Scientist: A tyrosine in a loop, surrounded by acidic side chains, marks this site on the probable glycine cleavage system H protein from a Candidatus Bathyarchaeota archaeon.

The target sequence is: MSEKYILREGFYYIPDHTWVEVLPDGTVRVGITDYAQKMLKTVRRVRLENVGTEVSQYEPFGVIESTKATSDLIAPVSGIIKQVNERVLKQPSLVNVDPYGAGWLVIIQPTKWDEEKDELLTAEEYSQYQQ

The starting minibinder, 77 residues long, is: MPLPSASAEALKESLFARIRTVQEMLANGGDLDVPREKIREIARLIREYLPDDPELNARFLNVKVEFFFAFRRERAQ

This is the structural model for those sequences.
């Protein structure tokens, strides 16, 4: 049987394997996908830009280091980092254990959502892209 | 509101042509603002009039992925 990777319906995605959850207050929560954490293997360290940093769509907002690779964490939307997940900074393996929950990375206040949202992939599109 | 069948087919052909235009722009390089604006318009038209057409959705997915990699490629230069 082919391995299936977990996705969250209602989330958005980019080809570099970042997910986006729109929160009720209009901010977005961001992390990496189940696929990405499986490809990286054990995550050893996460470094994130500080709260208050302005990031641009498709540019790095951090770096993730694993036993197999070091990769840039790519921002899915332009905005201002409003919160970072301090638990992941102290316990990077949360990214492996719960990539869509406790393994979240940053909350961004989008500055160009209406311009940028139409470039994001739905769960169905991201699943098709991976095949 | 669904379009009549003849209008839907004409819109679909127009959207295919718009997608091909964006793909050509991405292949030729240059400023990404114009292809980005075209992607936004294509997305709006699909969402409003043809949200469930599998072939159109697959082609649109392809151009969004091509846009992402064109953006990343431009940054790497």

Colleague: That tyrosine is the target's Y58, which meets phenylalanines on the binder's third helix. Arginines on the second helix face the target's E115, D118 and E119. All structures and outcomes here are computed, not measured. Each candidate is built on and compared with the reference, the best design so far.

Scientist: Does R72M bring about stronger binding than the starting design's?

Colleague: Yes, stronger binding is predicted, and this becomes the reference. On the third helix, arginine hydrogen-bonds to the target's Y58 backbone and touches its I74, whereas methionine rests against Y58. The binder's R40 also gains salt bridges to the target's E115 and E119, so the benefit may be partly indirect.

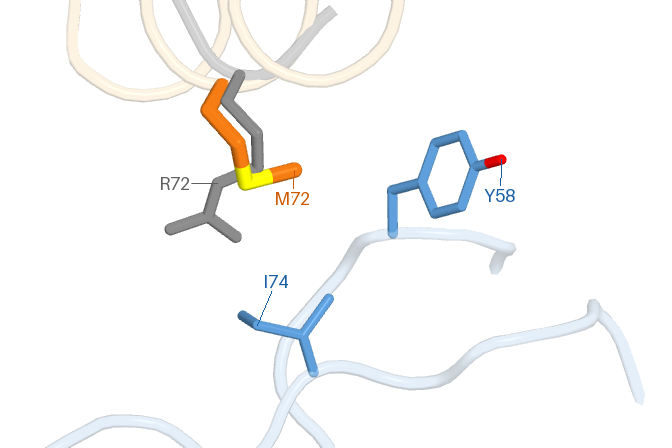
R72M beside target Y58 and I74, with the old side chain gray, the new one orange and target residues blue. These views use one predicted model apiece and draw its polar contacts as dashes; the text goes by what most predictions agree on, which may be fewer bonds.

Scientist: Were the binder to carry L61T, how would it fare?

Colleague: Likely far worse than the reference. This third-helix leucine nestles among the target's L121, E125, Q128 and Y129, and with threonine no reliable bound arrangement emerges. A small, polar side chain presumably suits that patch poorly.

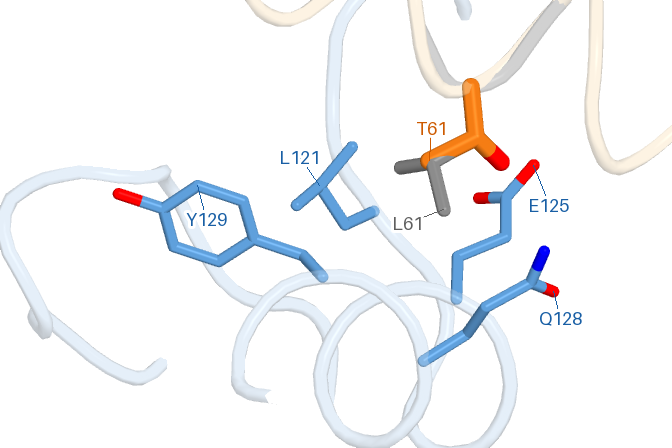
L61T laid onto the earlier design's pose, with target L121, E125, Q128 and Y129.

Scientist: After A17G+P54R, how well does it bind?

Colleague: Probably about as well as before, so neither replacement is kept. These positions, on the first and third helices, make no lasting contact with the target before or after.

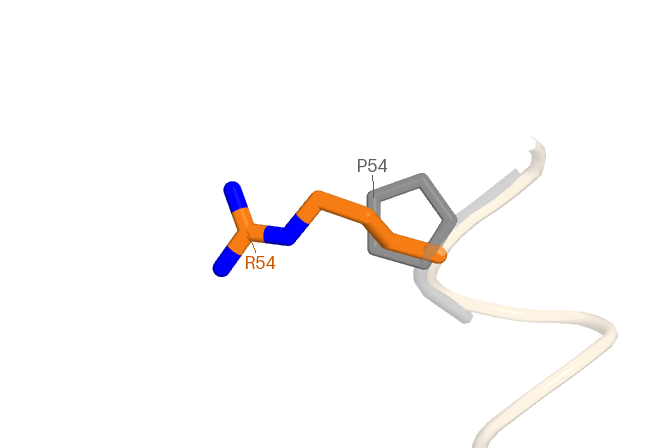
P54R, with no target residue near enough to draw.

Scientist: Does A43S strengthen binding?

Colleague: No, predicted binding matches the reference. This second-helix alanine already touches the target's D118. Serine adds a hydrogen bond to it, perhaps merely replacing one with water, while contacts elsewhere are both gained and lost.

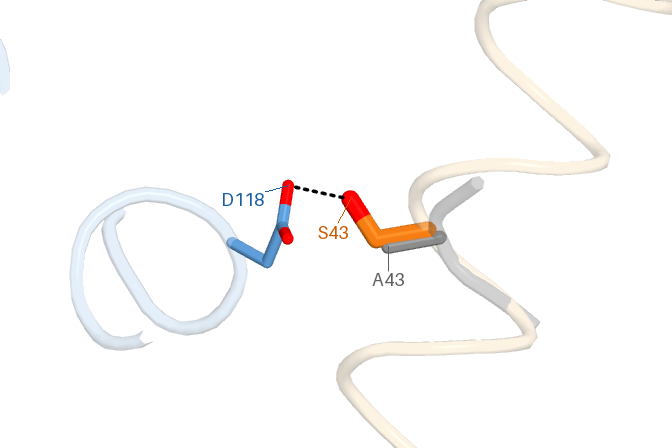
A43S beside target D118.

Scientist: How would the binder fare with N57R+L61V?

Colleague: Likely on par with the reference. Valine retains only the target's E125 among leucine's partners. Unlike asparagine, arginine at 57, a helical turn away, reaches the target's E124 and E125, forming a salt bridge with E124. Gain may offset loss, though neither replacement is tested alone.

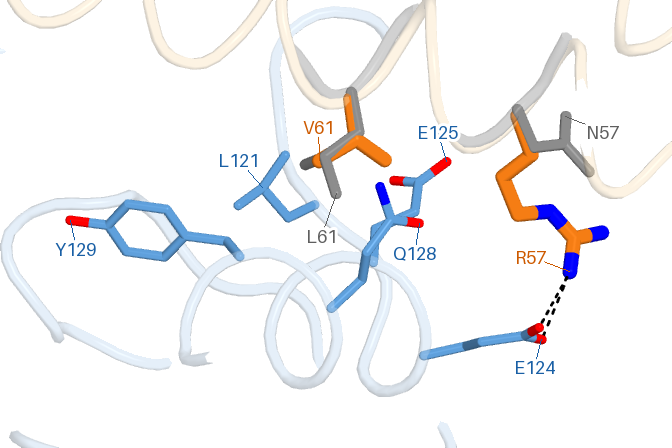
N57R+L61V with target L121, E124, E125, Q128 and Y129.

Scientist: How well does it bind after E37R?

Colleague: Probably as well as before. A positive charge might seem suited to an acidic site, but neither side chain at this second-helix position steadily engages the target.

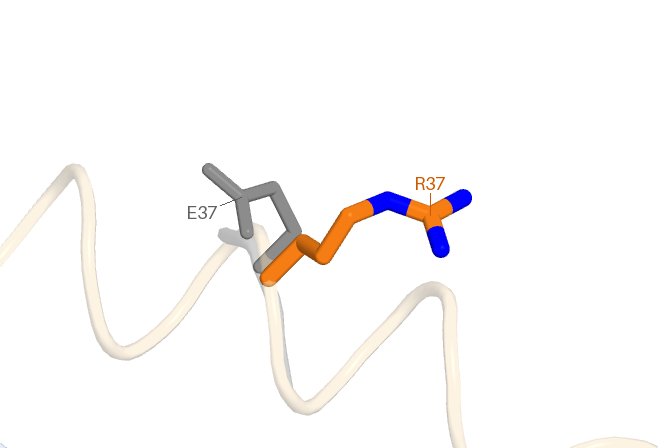
E37R, with no target residue within drawing range.

Scientist: Does R36L+R75A make binding stronger?

Colleague: No, predicted binding weakens greatly, and no dependable complex emerges. The binder's R36, on the second helix, hydrogen-bonds to the target's Q57 and pairs with its E119. R75, on the third, lies against the target's E59 and P60. Both arginines go together, so their shares of the loss are unclear.

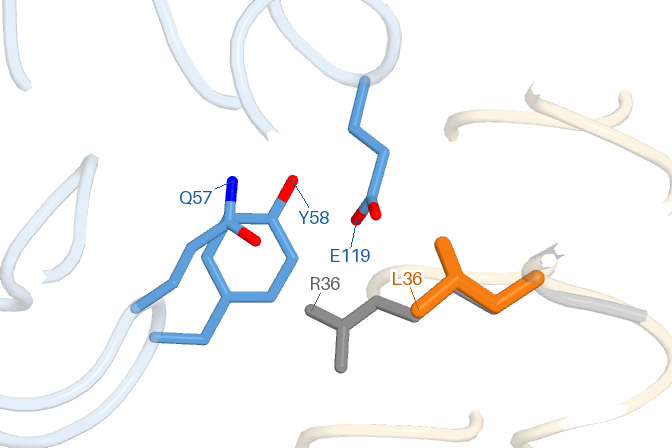
R36L laid onto the earlier design's pose, with target Q57, Y58 and E119.

Scientist: Were it to carry just R75L, how would it compare?

Colleague: Likely worse than the reference. Leucine still touches the target's E59 but loses its P60. Arginine's reach, and its positive charge near a glutamate, may both help.

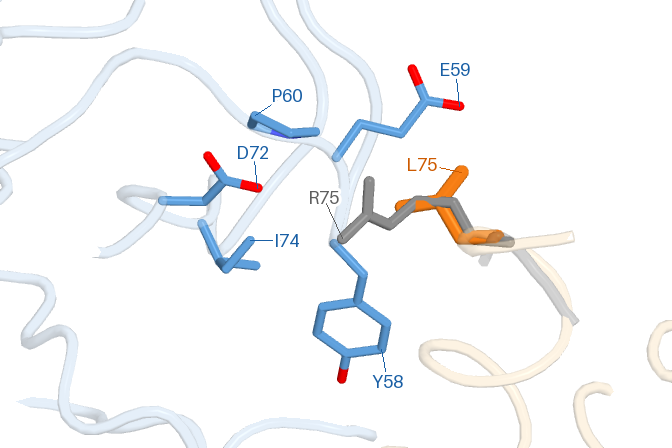
R75L with target residues including E59, P60 and I74.

Scientist: After R36A+M72L, how well does it bind?

Colleague: Probably less well than before. Alanine gives up the hydrogen bond to the target's Q57 and the salt bridge to its E119, while leucine only grazes the target's Y58. Either replacement could be responsible.

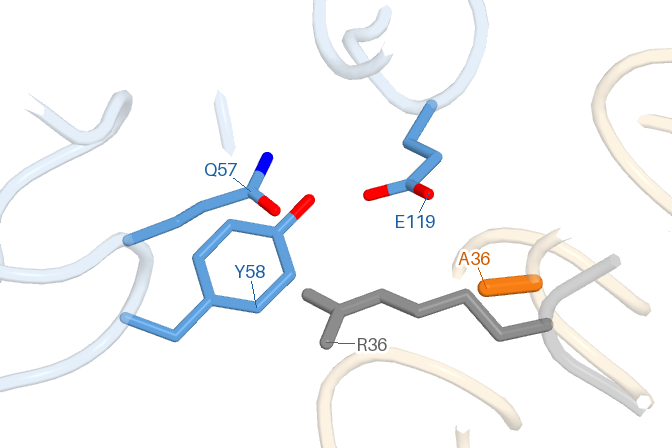
R36A with target Q57, Y58 and E119.

Scientist: Does F68L+F71R bring stronger binding?

Colleague: No, much weaker binding is predicted. On the third helix, F68 fits against the target's I14, P15, D16 and Y58. Leucine loses I14 and D16, though it reaches the target's L121. Arginine at 71 keeps phenylalanine's contact with Y58 and adds a salt bridge to D16, which apparently cannot make up for the missing aromatic rings.

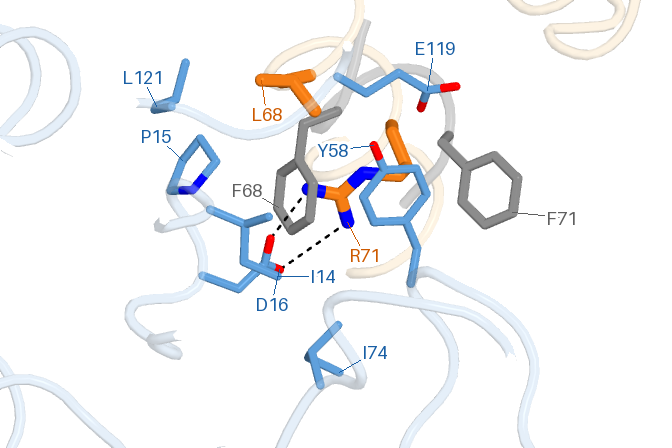
F68L+F71R with target residues including I14, P15, D16, Y58 and L121.

Scientist: How would a candidate with R36Y fare?

Colleague: Likely far worse than the reference. Tyrosine touches the target's E119 and hydrogen-bonds to its E115 backbone, but forfeits arginine's salt bridge and its bond to the target's Q57. The binder's R40 loses its salt bridges too, suggesting that the surrounding charge network is disturbed.

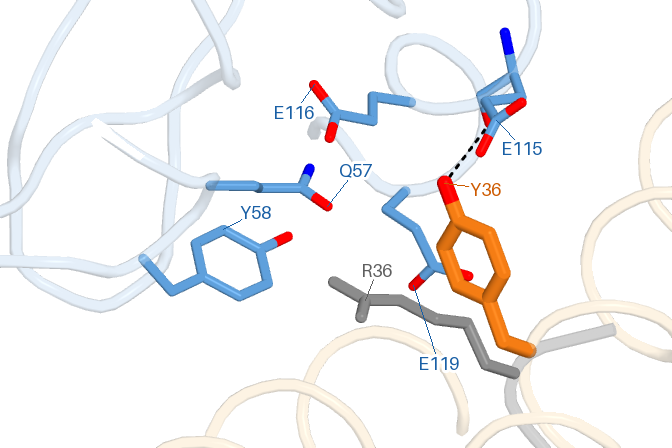
R36Y with target Q57, Y58, E115, E116 and E119.

Scientist: How well does it bind after R47K+M72E?

Colleague: Probably less well than before. On the second helix, lysine fails to keep arginine's salt bridge to the target's D118. Glutamate trades methionine's contact with the target's Y58 for a negative charge near its D16, which plausibly repels it. The binder's R40 also loses its salt bridges, so no single cause stands out.

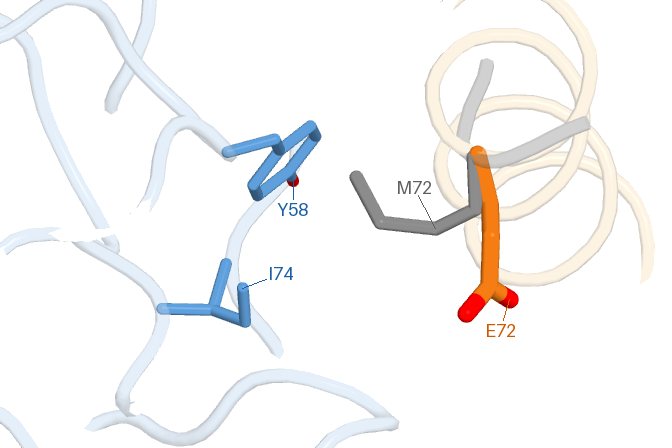
M72E beside target Y58 and I74.

Scientist: Does R36G+D52G strengthen binding?

Colleague: No, modelled binding weakens. Glycine at 36 loses arginine's bonds to the target's Q57 and E119, while the binder's loop position 52 has no regular partner either way. Since every candidate lacking R36 suffers, that loss is the likelier cause.

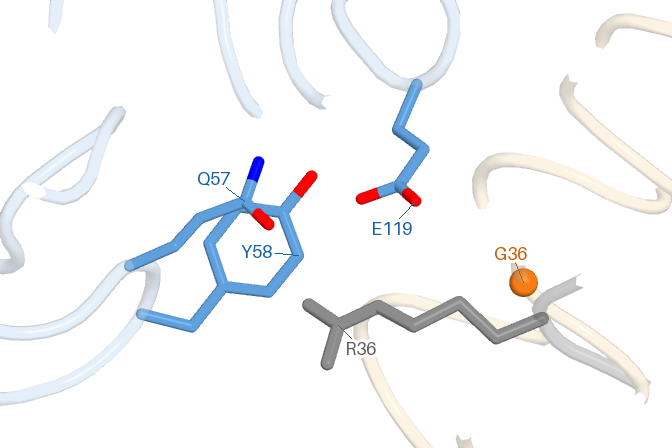
R36G with target Q57, Y58 and E119.

Scientist: Were the binder to carry F68W, how would it do?

Colleague: Likely worse than the reference. Tryptophan retains the target's P15, D16 and Y58 but loses its I14, and the binder's V65 and F69 come away from P15. The larger ring may fit this spot less snugly.

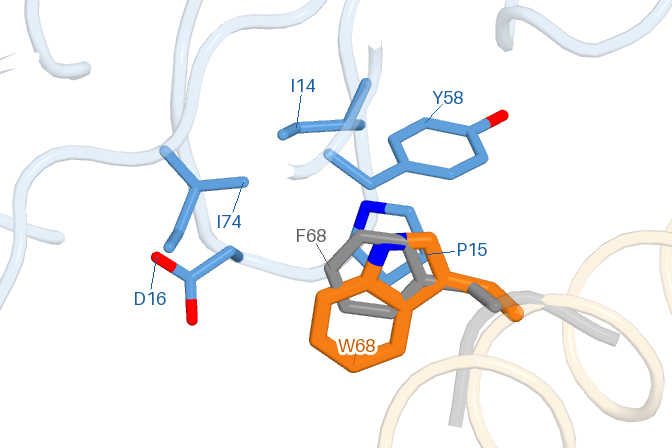
F68W with target I14, P15, D16, Y58 and I74.

Scientist: After F67I+F71I, how well does it bind?

Colleague: Probably about as well as before. On the third helix, F67 only brushes the target's Y58 and E119, so little seems lost when isoleucine falls short of them. At 71, isoleucine still meets Y58, suggesting that a ring is optional there.

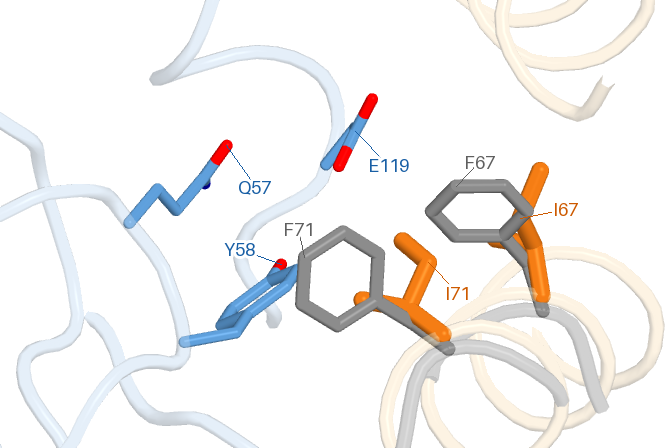
F67I+F71I with target Q57, Y58 and E119.

Scientist: Does D31P+N57M bring about stronger binding?

Colleague: Yes, stronger binding is predicted, making this the reference. Methionine lies along the target's E124 and E125, which asparagine does not engage, and the binder's R44 gains a salt bridge to the target's D118. Position 31 stays clear of the target, although proline might stiffen its loop. Neither replacement can take sole credit.

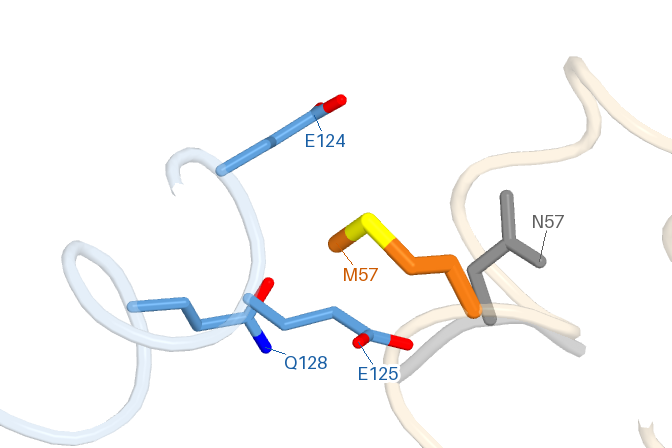
N57M with target E124, E125 and Q128.

Scientist: How would it fare with V34E+A58S?

Colleague: Likely on par with the reference, so neither is kept. Serine on the third helix turns alanine's glancing contact with the target's Q128 into a hydrogen bond, with no evident benefit. Position 34, on the second helix, remains outside the interface.

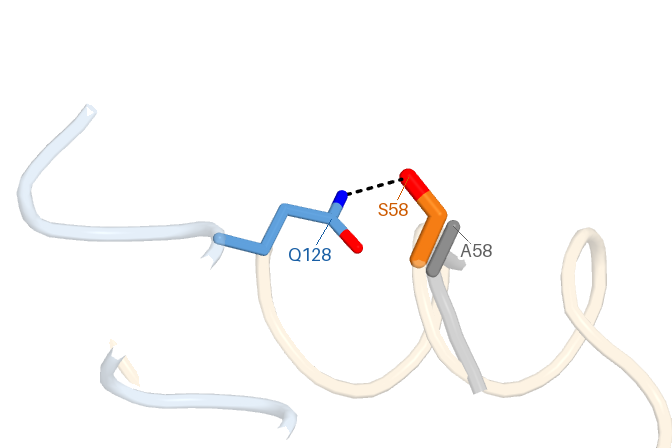
A58S beside target Q128.

Scientist: Which design comes out best?

Colleague: The one carrying D31P+N57M+R72M, which is predicted to bind better than the start, with a confidently modelled interface.

Its sequence is: MPLPSASAEALKESLFARIRTVQEMLANGGPLDVPREKIREIARLIREYLPDDPELMARFLNVKVEFFFAFMRERAQ

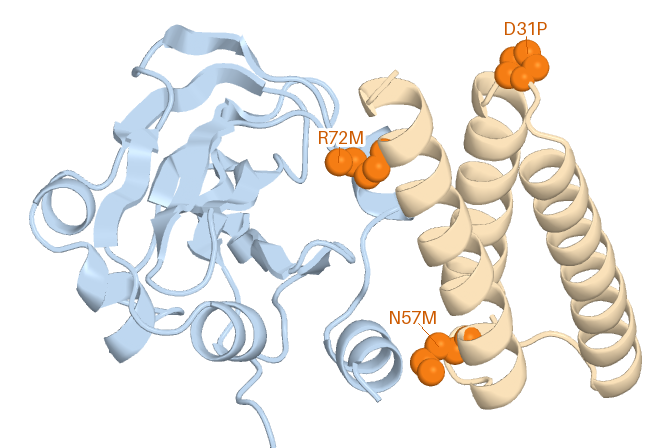
The whole final complex, with the target pale blue, the binder pale orange and side chains that differ from the start as orange spheres.

Scientist: What does this target want from a binder?

Colleague: The predictions favor arginines facing its acidic stretch and well-fitted hydrophobic side chains alongside. On the second helix, R36, R40, R44 and R47 pair with the target's E115, D118 and E119, and the evidence is strongest for R36.

On the third helix, they favor phenylalanine at 68, between the target's P15 and Y58, and leucine at 61, against its L121 and Y129. Methionine suits 72, where it touches the target's I74 in the final model, and it appears to suit 57. Position 71 accepts phenylalanine or isoleucine, while 75 prefers arginine to leucine. The binder's K64 pairs with the target's E125 but remains untested.

The predictions argue against removing R36, putting threonine at 61 or resizing F68 and, less certainly, against placing an acid near the target's D16. Extra serine hydrogen bonds and positive charges that never reach the target bring no predicted gain.